Substitutions in a nanobody against a DUF4926 domain-containing protein

The target is a DUF4926 domain-containing protein from Flavobacteriaceae.

Target sequence, possibly one domain of the protein: MFKLYDVVKSKKEISEDIPIDTTGTVVMVYDEFTPIAYEVEFVNNEMETINVVTVEEEDIRSDSSDL

Starting nanobody, numbered sequentially along the chain: QVQLVESGGGLVQPGGSLRLSCAASGSDFSLNVYGWYRQAPGKQRELVAHILLQDYTLYADSVKGRFTISRDNAKNTVYLQMNSLKPEDTAVYYCNERQPPRVRGGYFGGGVIESWGQGTQVTVSS

Modelled complex:
Amino acid sequence: MFKLYDVVKSKKEISEDIPIDTTGTVVMVYDEFTPIAYEVEFVNNEMETINVVTVEEEDIRSDSSDL
Amino acid sequence: QVQLVESGGGLVQPGGSLRLSCAASGSDFSLNVYGWYRQAPGKQRELVAHILLQDYTLYADSVKGRFTISRDNAKNTVYLQMNSLKPEDTAVYYCNERQPPRVRGGYFGGGVIESWGQGTQVTVSS
């Protein structure tokens, strides 16, 4: 389960402009129902917003470093 | 200032249908998420349905298959189509708007901006 403002990566192509491994930030969490849904602000390599997209938990992974 | 105006409530017999509308103004409608909540006398307000970005929808189990949430971005309006109404659906129905924050571009501390309508009464009775 992800929290507000977690940094994540897409685990698949979300849209044409948001391929696999695109960085995003969780900006909303909907945990009142199953499946849990999130709004994620995805950014490009220039750190410019591509879009804010509703995703499910299985669509994203943590971008935390193991270091 | 964000304003949400509900309409379409009323008195209906069991098995009947109603369509609620929520007209939104004061924000960029297509960038927001919307929900319908309801509150029966003596009970806590409960979530009925959400319509999220890209029209992703979520429903309470008690209304699945009977209620449909939708929106019309051209009219800045959210709808709740309620079919096969039951007495237990009797409540004041509230429209809710949440504006997802954007963190890019120096926005640092904003929580979700949330707004509520005034409510519309739905009464299902013989």

Every structure and binding effect described here is computed, and none is measured.

Round 1 pairs L52F with Y56A and is flagged for a large predicted loss of affinity. In the starting binder, CDR2 residue L52 rests against target Y30 and T54, while binder Y56 lies on target T54 and E56 and hydrogen-bonds to the latter. The variant cannot be placed reliably on the target. Alanine gives up the ring and hydroxyl, and phenylalanine may crowd its site, so either could be responsible. The starting design remains the incumbent, the best so far, on which the next round builds.

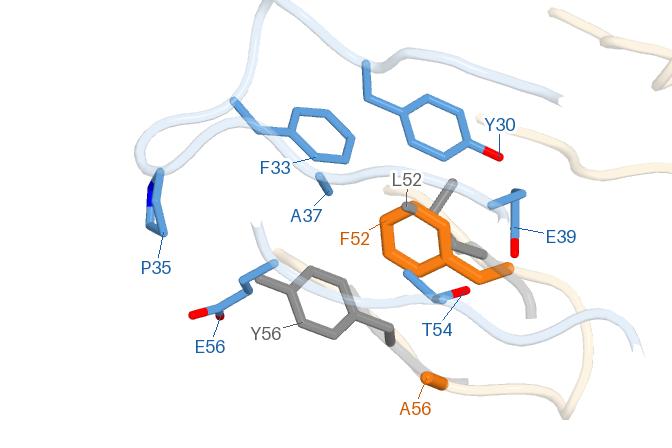
L52F and Y56A near target Y30, T54 and E56, with old side chains gray, new ones orange and target residues blue. In every panel, a dashed line is a polar contact in that particular model; only those that persist from model to model count as bonds in the text.

Round 2 tries P101Y with G110W, and next to the incumbent this variant is predicted to bind far worse. In the binder's CDR3, P101 touches target V27, and the backbone of G110 hydrogen-bonds to target Y5. No dependable complex emerges. Proline restricts a backbone and glycine permits unusual turns, so replacing both with aromatics may reshape the loop.

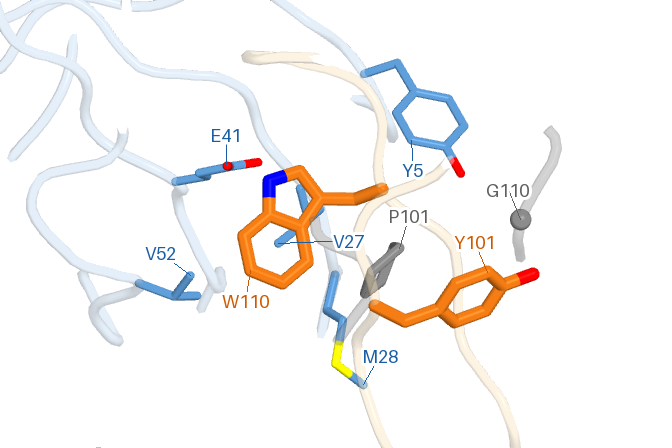
G110W and P101Y, laid onto the incumbent's pose, near target Y5, V27 and M28.

In round 3, Y56R with P101Y is expected to leave the binder much less able to bind. Arginine might seem a natural partner for target E56, but it replaces a ring that also covers target T54, and the proline beside target V27 goes too. The new arrangement is uncertain, and the two effects cannot be separated.

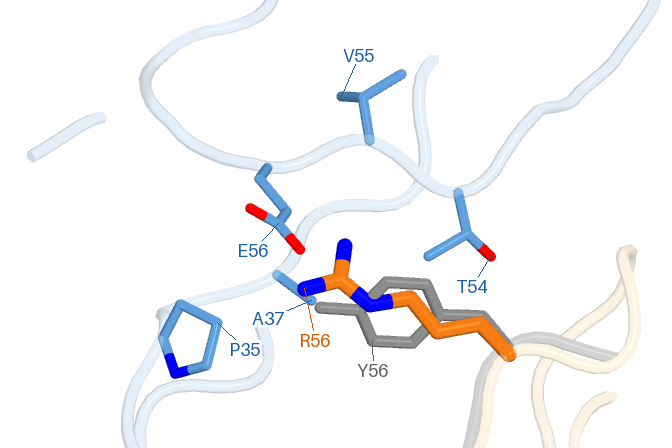
Y56R, laid onto the incumbent's pose, near target A37, T54 and E56.

If Q54Y and P100G are applied, as in round 4, predicted binding falls steeply. Binder Q54 hydrogen-bonds to the target backbone at V52 and T54, and binder P100 leans on target M28. The variant has no trustworthy placement. Tyrosine probably cannot reproduce the amide's bonds, while glycine removes a packing surface and may loosen CDR3.

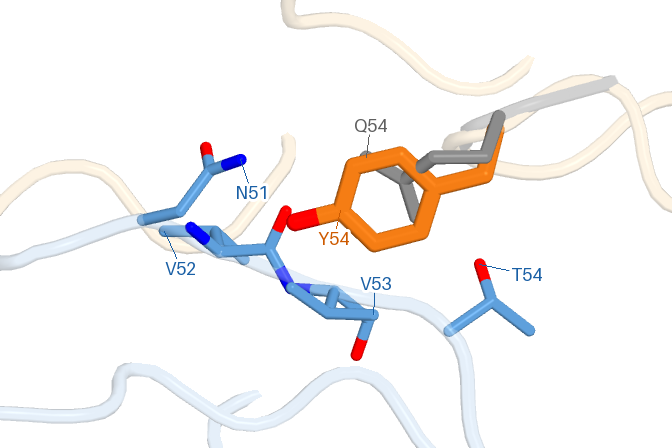
Q54Y, laid onto the incumbent's pose, beside target V52, V53 and T54.

Round 5 gives the binder R98K and V103R, with which it is predicted to outperform the incumbent. Lysine keeps the contact that arginine made with target M28. Binder V103 lay against target Y5, T25 and V27 and bonded to target E41 through its backbone. R103 instead forms a salt bridge with that glutamate, and binder F108 takes over the patch the valine covered. Adding a charge pair while keeping the patch covered plausibly explains the gain, though neither substitution is tested alone. Both are carried forward.

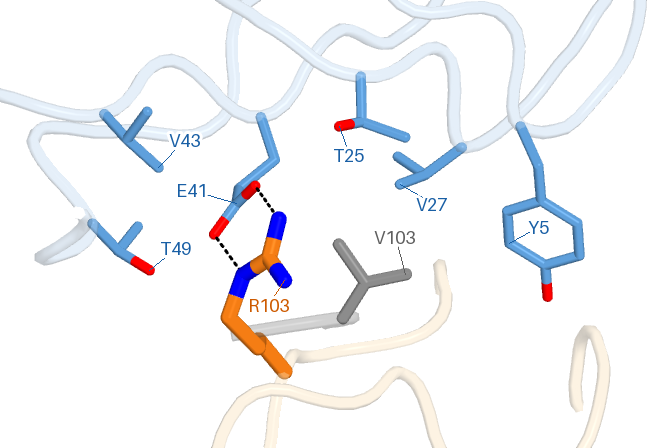
V103R among target Y5, T25, V27 and E41.

After Y56L and P101V in round 6, modelled binding is far worse than the incumbent's. Leucine cannot replace the tyrosine's hydrogen bond to target E56. Valine is a reasonable hydrophobic neighbour for target V27, but lacks proline's backbone constraint. These remain possible causes only, since the new contacts cannot be established.

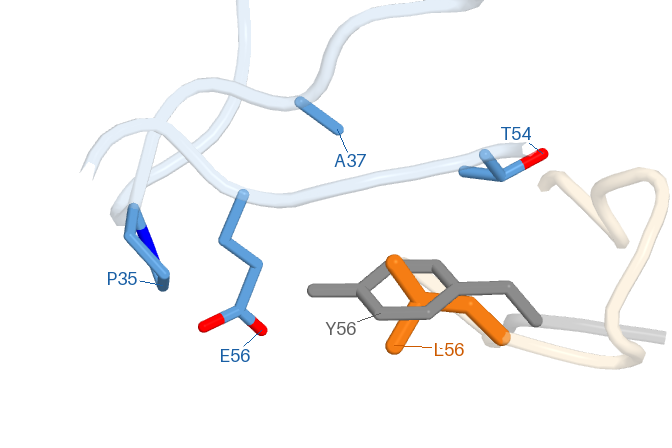
Y56L near target P35, A37, T54 and E56.

Round 7 combines H50L with L58Q and is flagged for a predicted affinity gain. Binder position 50 touches target Y30 both before and after. Binder L58 only grazed target F33, P35 and A37, whereas Q58 sits against F33 and hydrogen-bonds to the backbone of P35. An amide seems to make better use of this target loop, although H50L may contribute, and binder R102 loses its contact with target V52. Both substitutions join the incumbent.

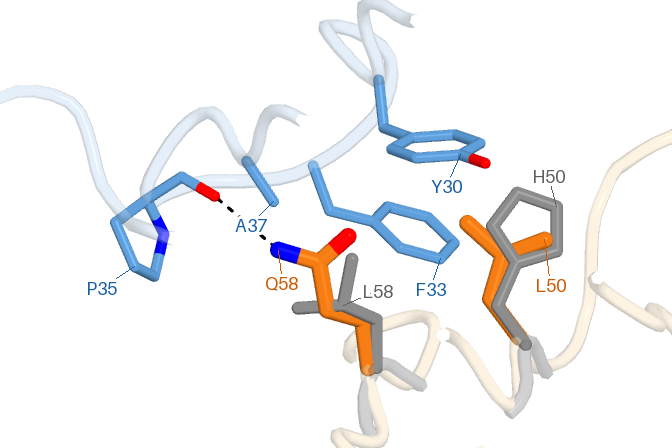
L58Q and H50L beside target Y30, F33, P35 and A37.

Round 8 tries V33T with Q54L, which next to the incumbent is computed to bind worse. In the binder's CDR1, threonine keeps the valine's contact with target Y30 and adds a hydrogen bond to it. Binder L54 still touches target V53 but loses the glutamine's bonds to the target backbone at V52 and T54. That loss probably outweighs the new bond, and the pair is dropped.

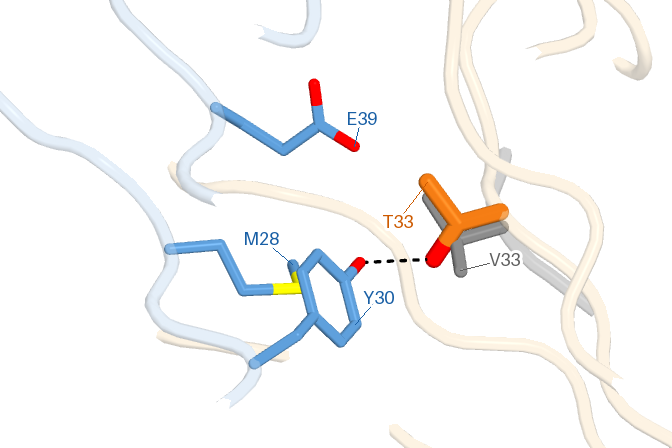
V33T near target M28, Y30 and E39.

In round 9, L53Q with P100M is expected to leave the binder far less able to bind. Binder L53 nestles against target E39 and V52, with backbone hydrogen bonds to target E39 and T54. Glutamine may suit that spot poorly, and methionine removes the rigid proline beside target M28. The modelled complex is too uncertain to say which matters.

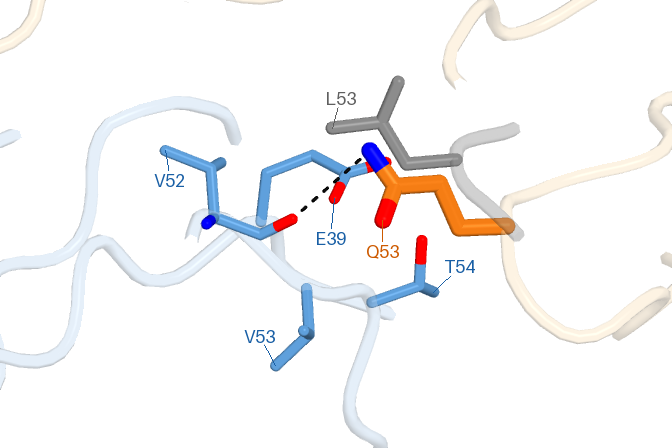
L53Q beside target E39, V52 and T54.

If Y59M and R103Y are applied, as in round 10, predicted binding drops sharply. Binder position 59 merely brushes target F33 either way. Binder Y103 touches target E41 and bonds to it through the backbone, but the salt bridge is gone, as is binder F108's contact with that glutamate. This suggests position 103 as the main cause without isolating it.

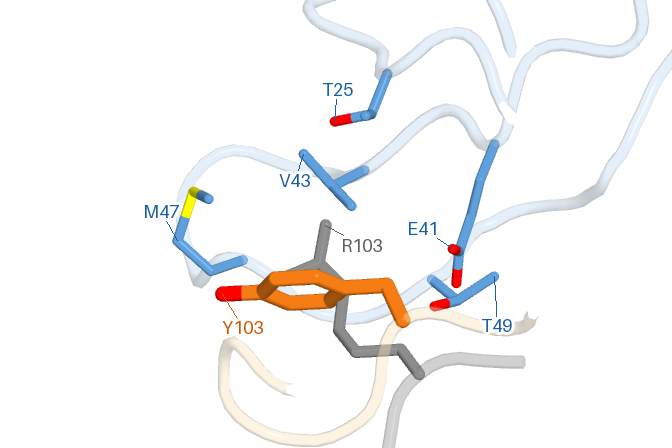
R103Y near target E41, V43, M47 and T49.

Round 11 gives the binder L53I and Q58L, with which it is predicted to fall far short of the incumbent. Leucine at 58 cannot keep the hydrogen bond to target P35. Isoleucine branches close to the backbone and might disturb the bonds from binder position 53 to target E39 and T54. There is no reliable structure against which to check either idea.

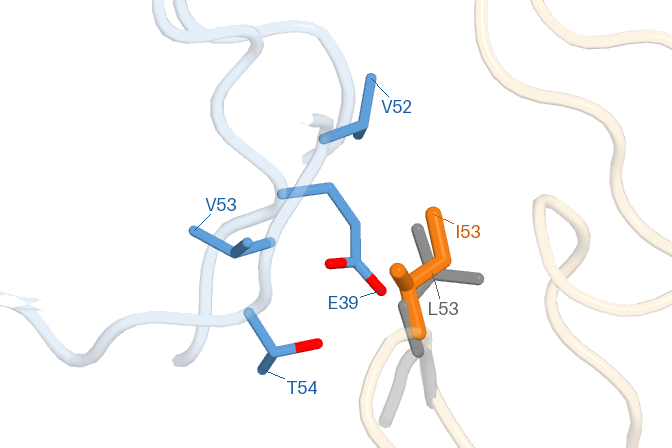
L53I near target E39, V52, V53 and T54.

After L52P alone in round 12, modelled binding is much worse than the incumbent's. Proline still touches target Y30 and T54, and binder L50, P100 and P101 gain contacts with target F33, V27 and Y5, respectively. However, binder L53 and Q54 lose their hydrogen bonds to target T54, and binder Q58 loses its bond to target P35. Proline probably distorts CDR2, showing how a substitution can preserve its own contacts while costing its neighbours theirs.

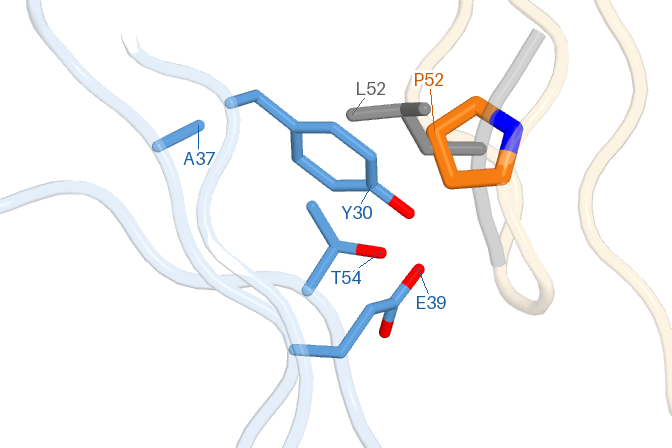
L52P among target Y30, A37, E39 and T54.

Round 13 makes the single substitution F108Y, flagged for a predicted gain in affinity. The ring stays against target Y5, T25, V27 and E41, and its new hydroxyl hydrogen-bonds to E41. Binder R103 gives up its salt bridge, still touches the glutamate, and bonds to the backbone of target M47. Tyrosine appears to suit a packing surface with an acid at its edge, and it enters the incumbent.

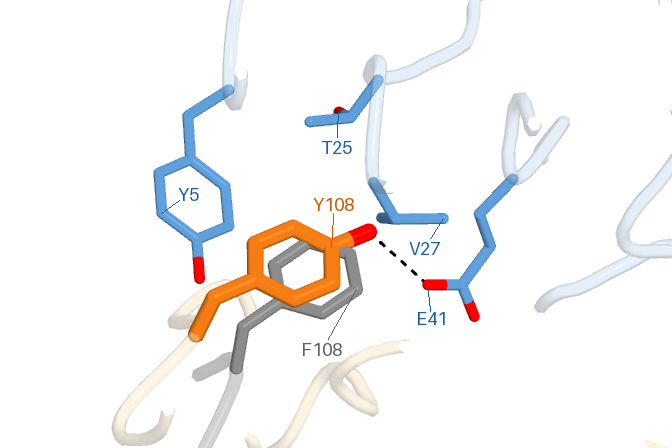
F108Y against target Y5, T25, V27 and E41.

Round 14 tries Y56I, which next to the incumbent is predicted to bind worse. The tyrosine spans target A37, T54 and E56 and hydrogen-bonds to E56, while isoleucine reaches only T54. A new contact between binder P100 and target V27 does not compensate. Hydrophobicity alone seems insufficient here, and the tyrosine stays.

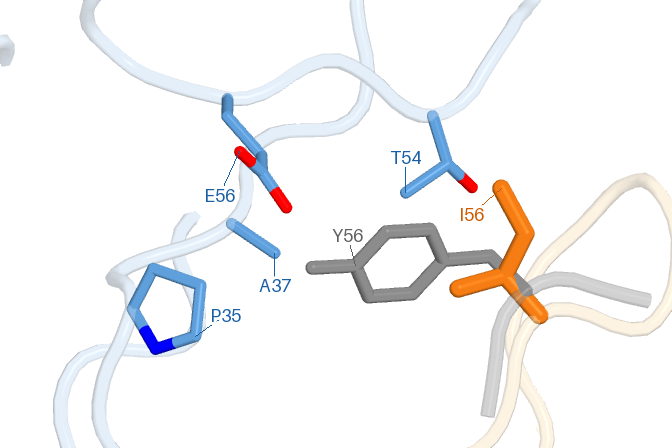
Y56I near target A37, T54 and E56.

In round 15, L52I with R103D is expected to leave the binder much less able to bind. Aspartate would put a negative charge near target E41 and is probably too short to reach target M47. Isoleucine changes the shape presented to target Y30 and T54. Either could contribute, and the variant's position on the target is unresolved.

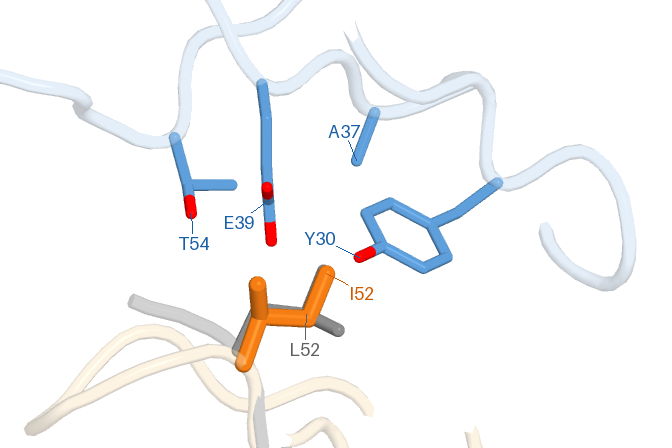
L52I beside target Y30, E39 and T54.

If L53I and Y108D are applied, as in round 16, computed binding goes down heavily. Aspartate removes the ring covering target Y5, T25 and V27 and may repel target E41. Isoleucine again alters the branching beside target E39 and V52. No credible complex is obtained, and L53I is never tested alone, so its share is unknown.

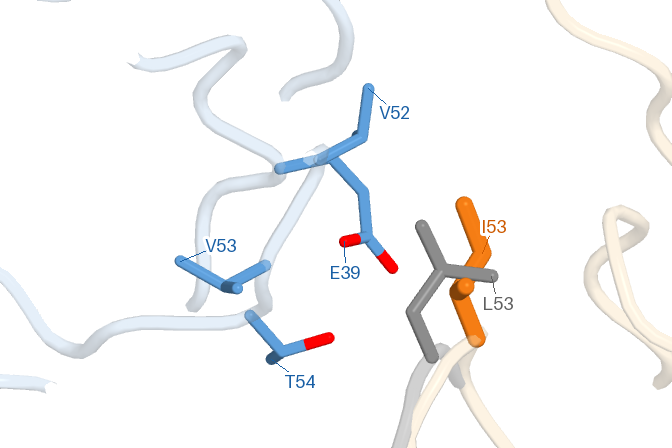
L53I with target E39, V52 and T54.

The best design overall is the incumbent from round 13. It carries H50L, L58Q, R98K, V103R and F108Y, has a confidently modelled interface, and is predicted to bind far better than the start.

Final sequence: QVQLVESGGGLVQPGGSLRLSCAASGSDFSLNVYGWYRQAPGKQRELVALILLQDYTQYADSVKGRFTISRDNAKNTVYLQMNSLKPEDTAVYYCNEKQPPRRRGGYYGGGVIESWGQGTQVTVSS

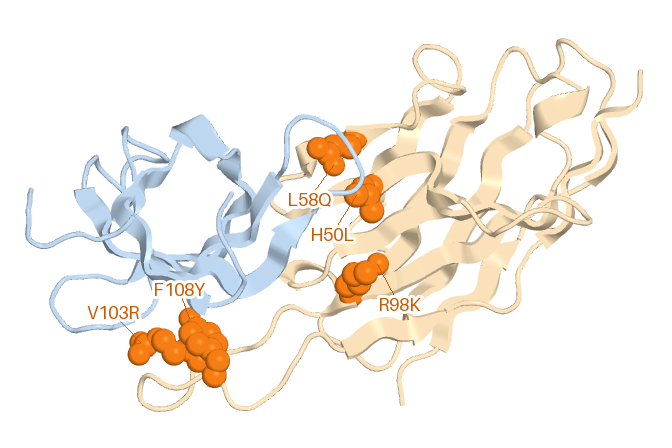
The whole final complex, with the target pale blue, the binder pale orange and side chains that differ from the start as orange spheres.

Against this target, the predictions favor a CDR2 that combines packing with hydrogen bonds along the target strand from V52 to E56. On the binder, that means leucines at 52 and 53, glutamine at 54 for the strand's backbone, and tyrosine at 56 to reach target E56. Glutamine at 58, adopted together with leucine at 50, suits the target loop at F33 and P35.

In CDR3, they favor tyrosine at 108 over target Y5, T25 and V27, and a long, positively charged arginine at 103 near target E41 and M47. Binder K98, P100 and V112 cover target M28, while binder P101 and G110 meet target Y5. The predictions argue directly against proline at binder position 52 and isoleucine at 56. On the weaker evidence of paired substitutions, they also discourage placing acids near target E41, removing the amides at binder positions 54 and 58, and replacing the binder's L53, P100, P101 or G110.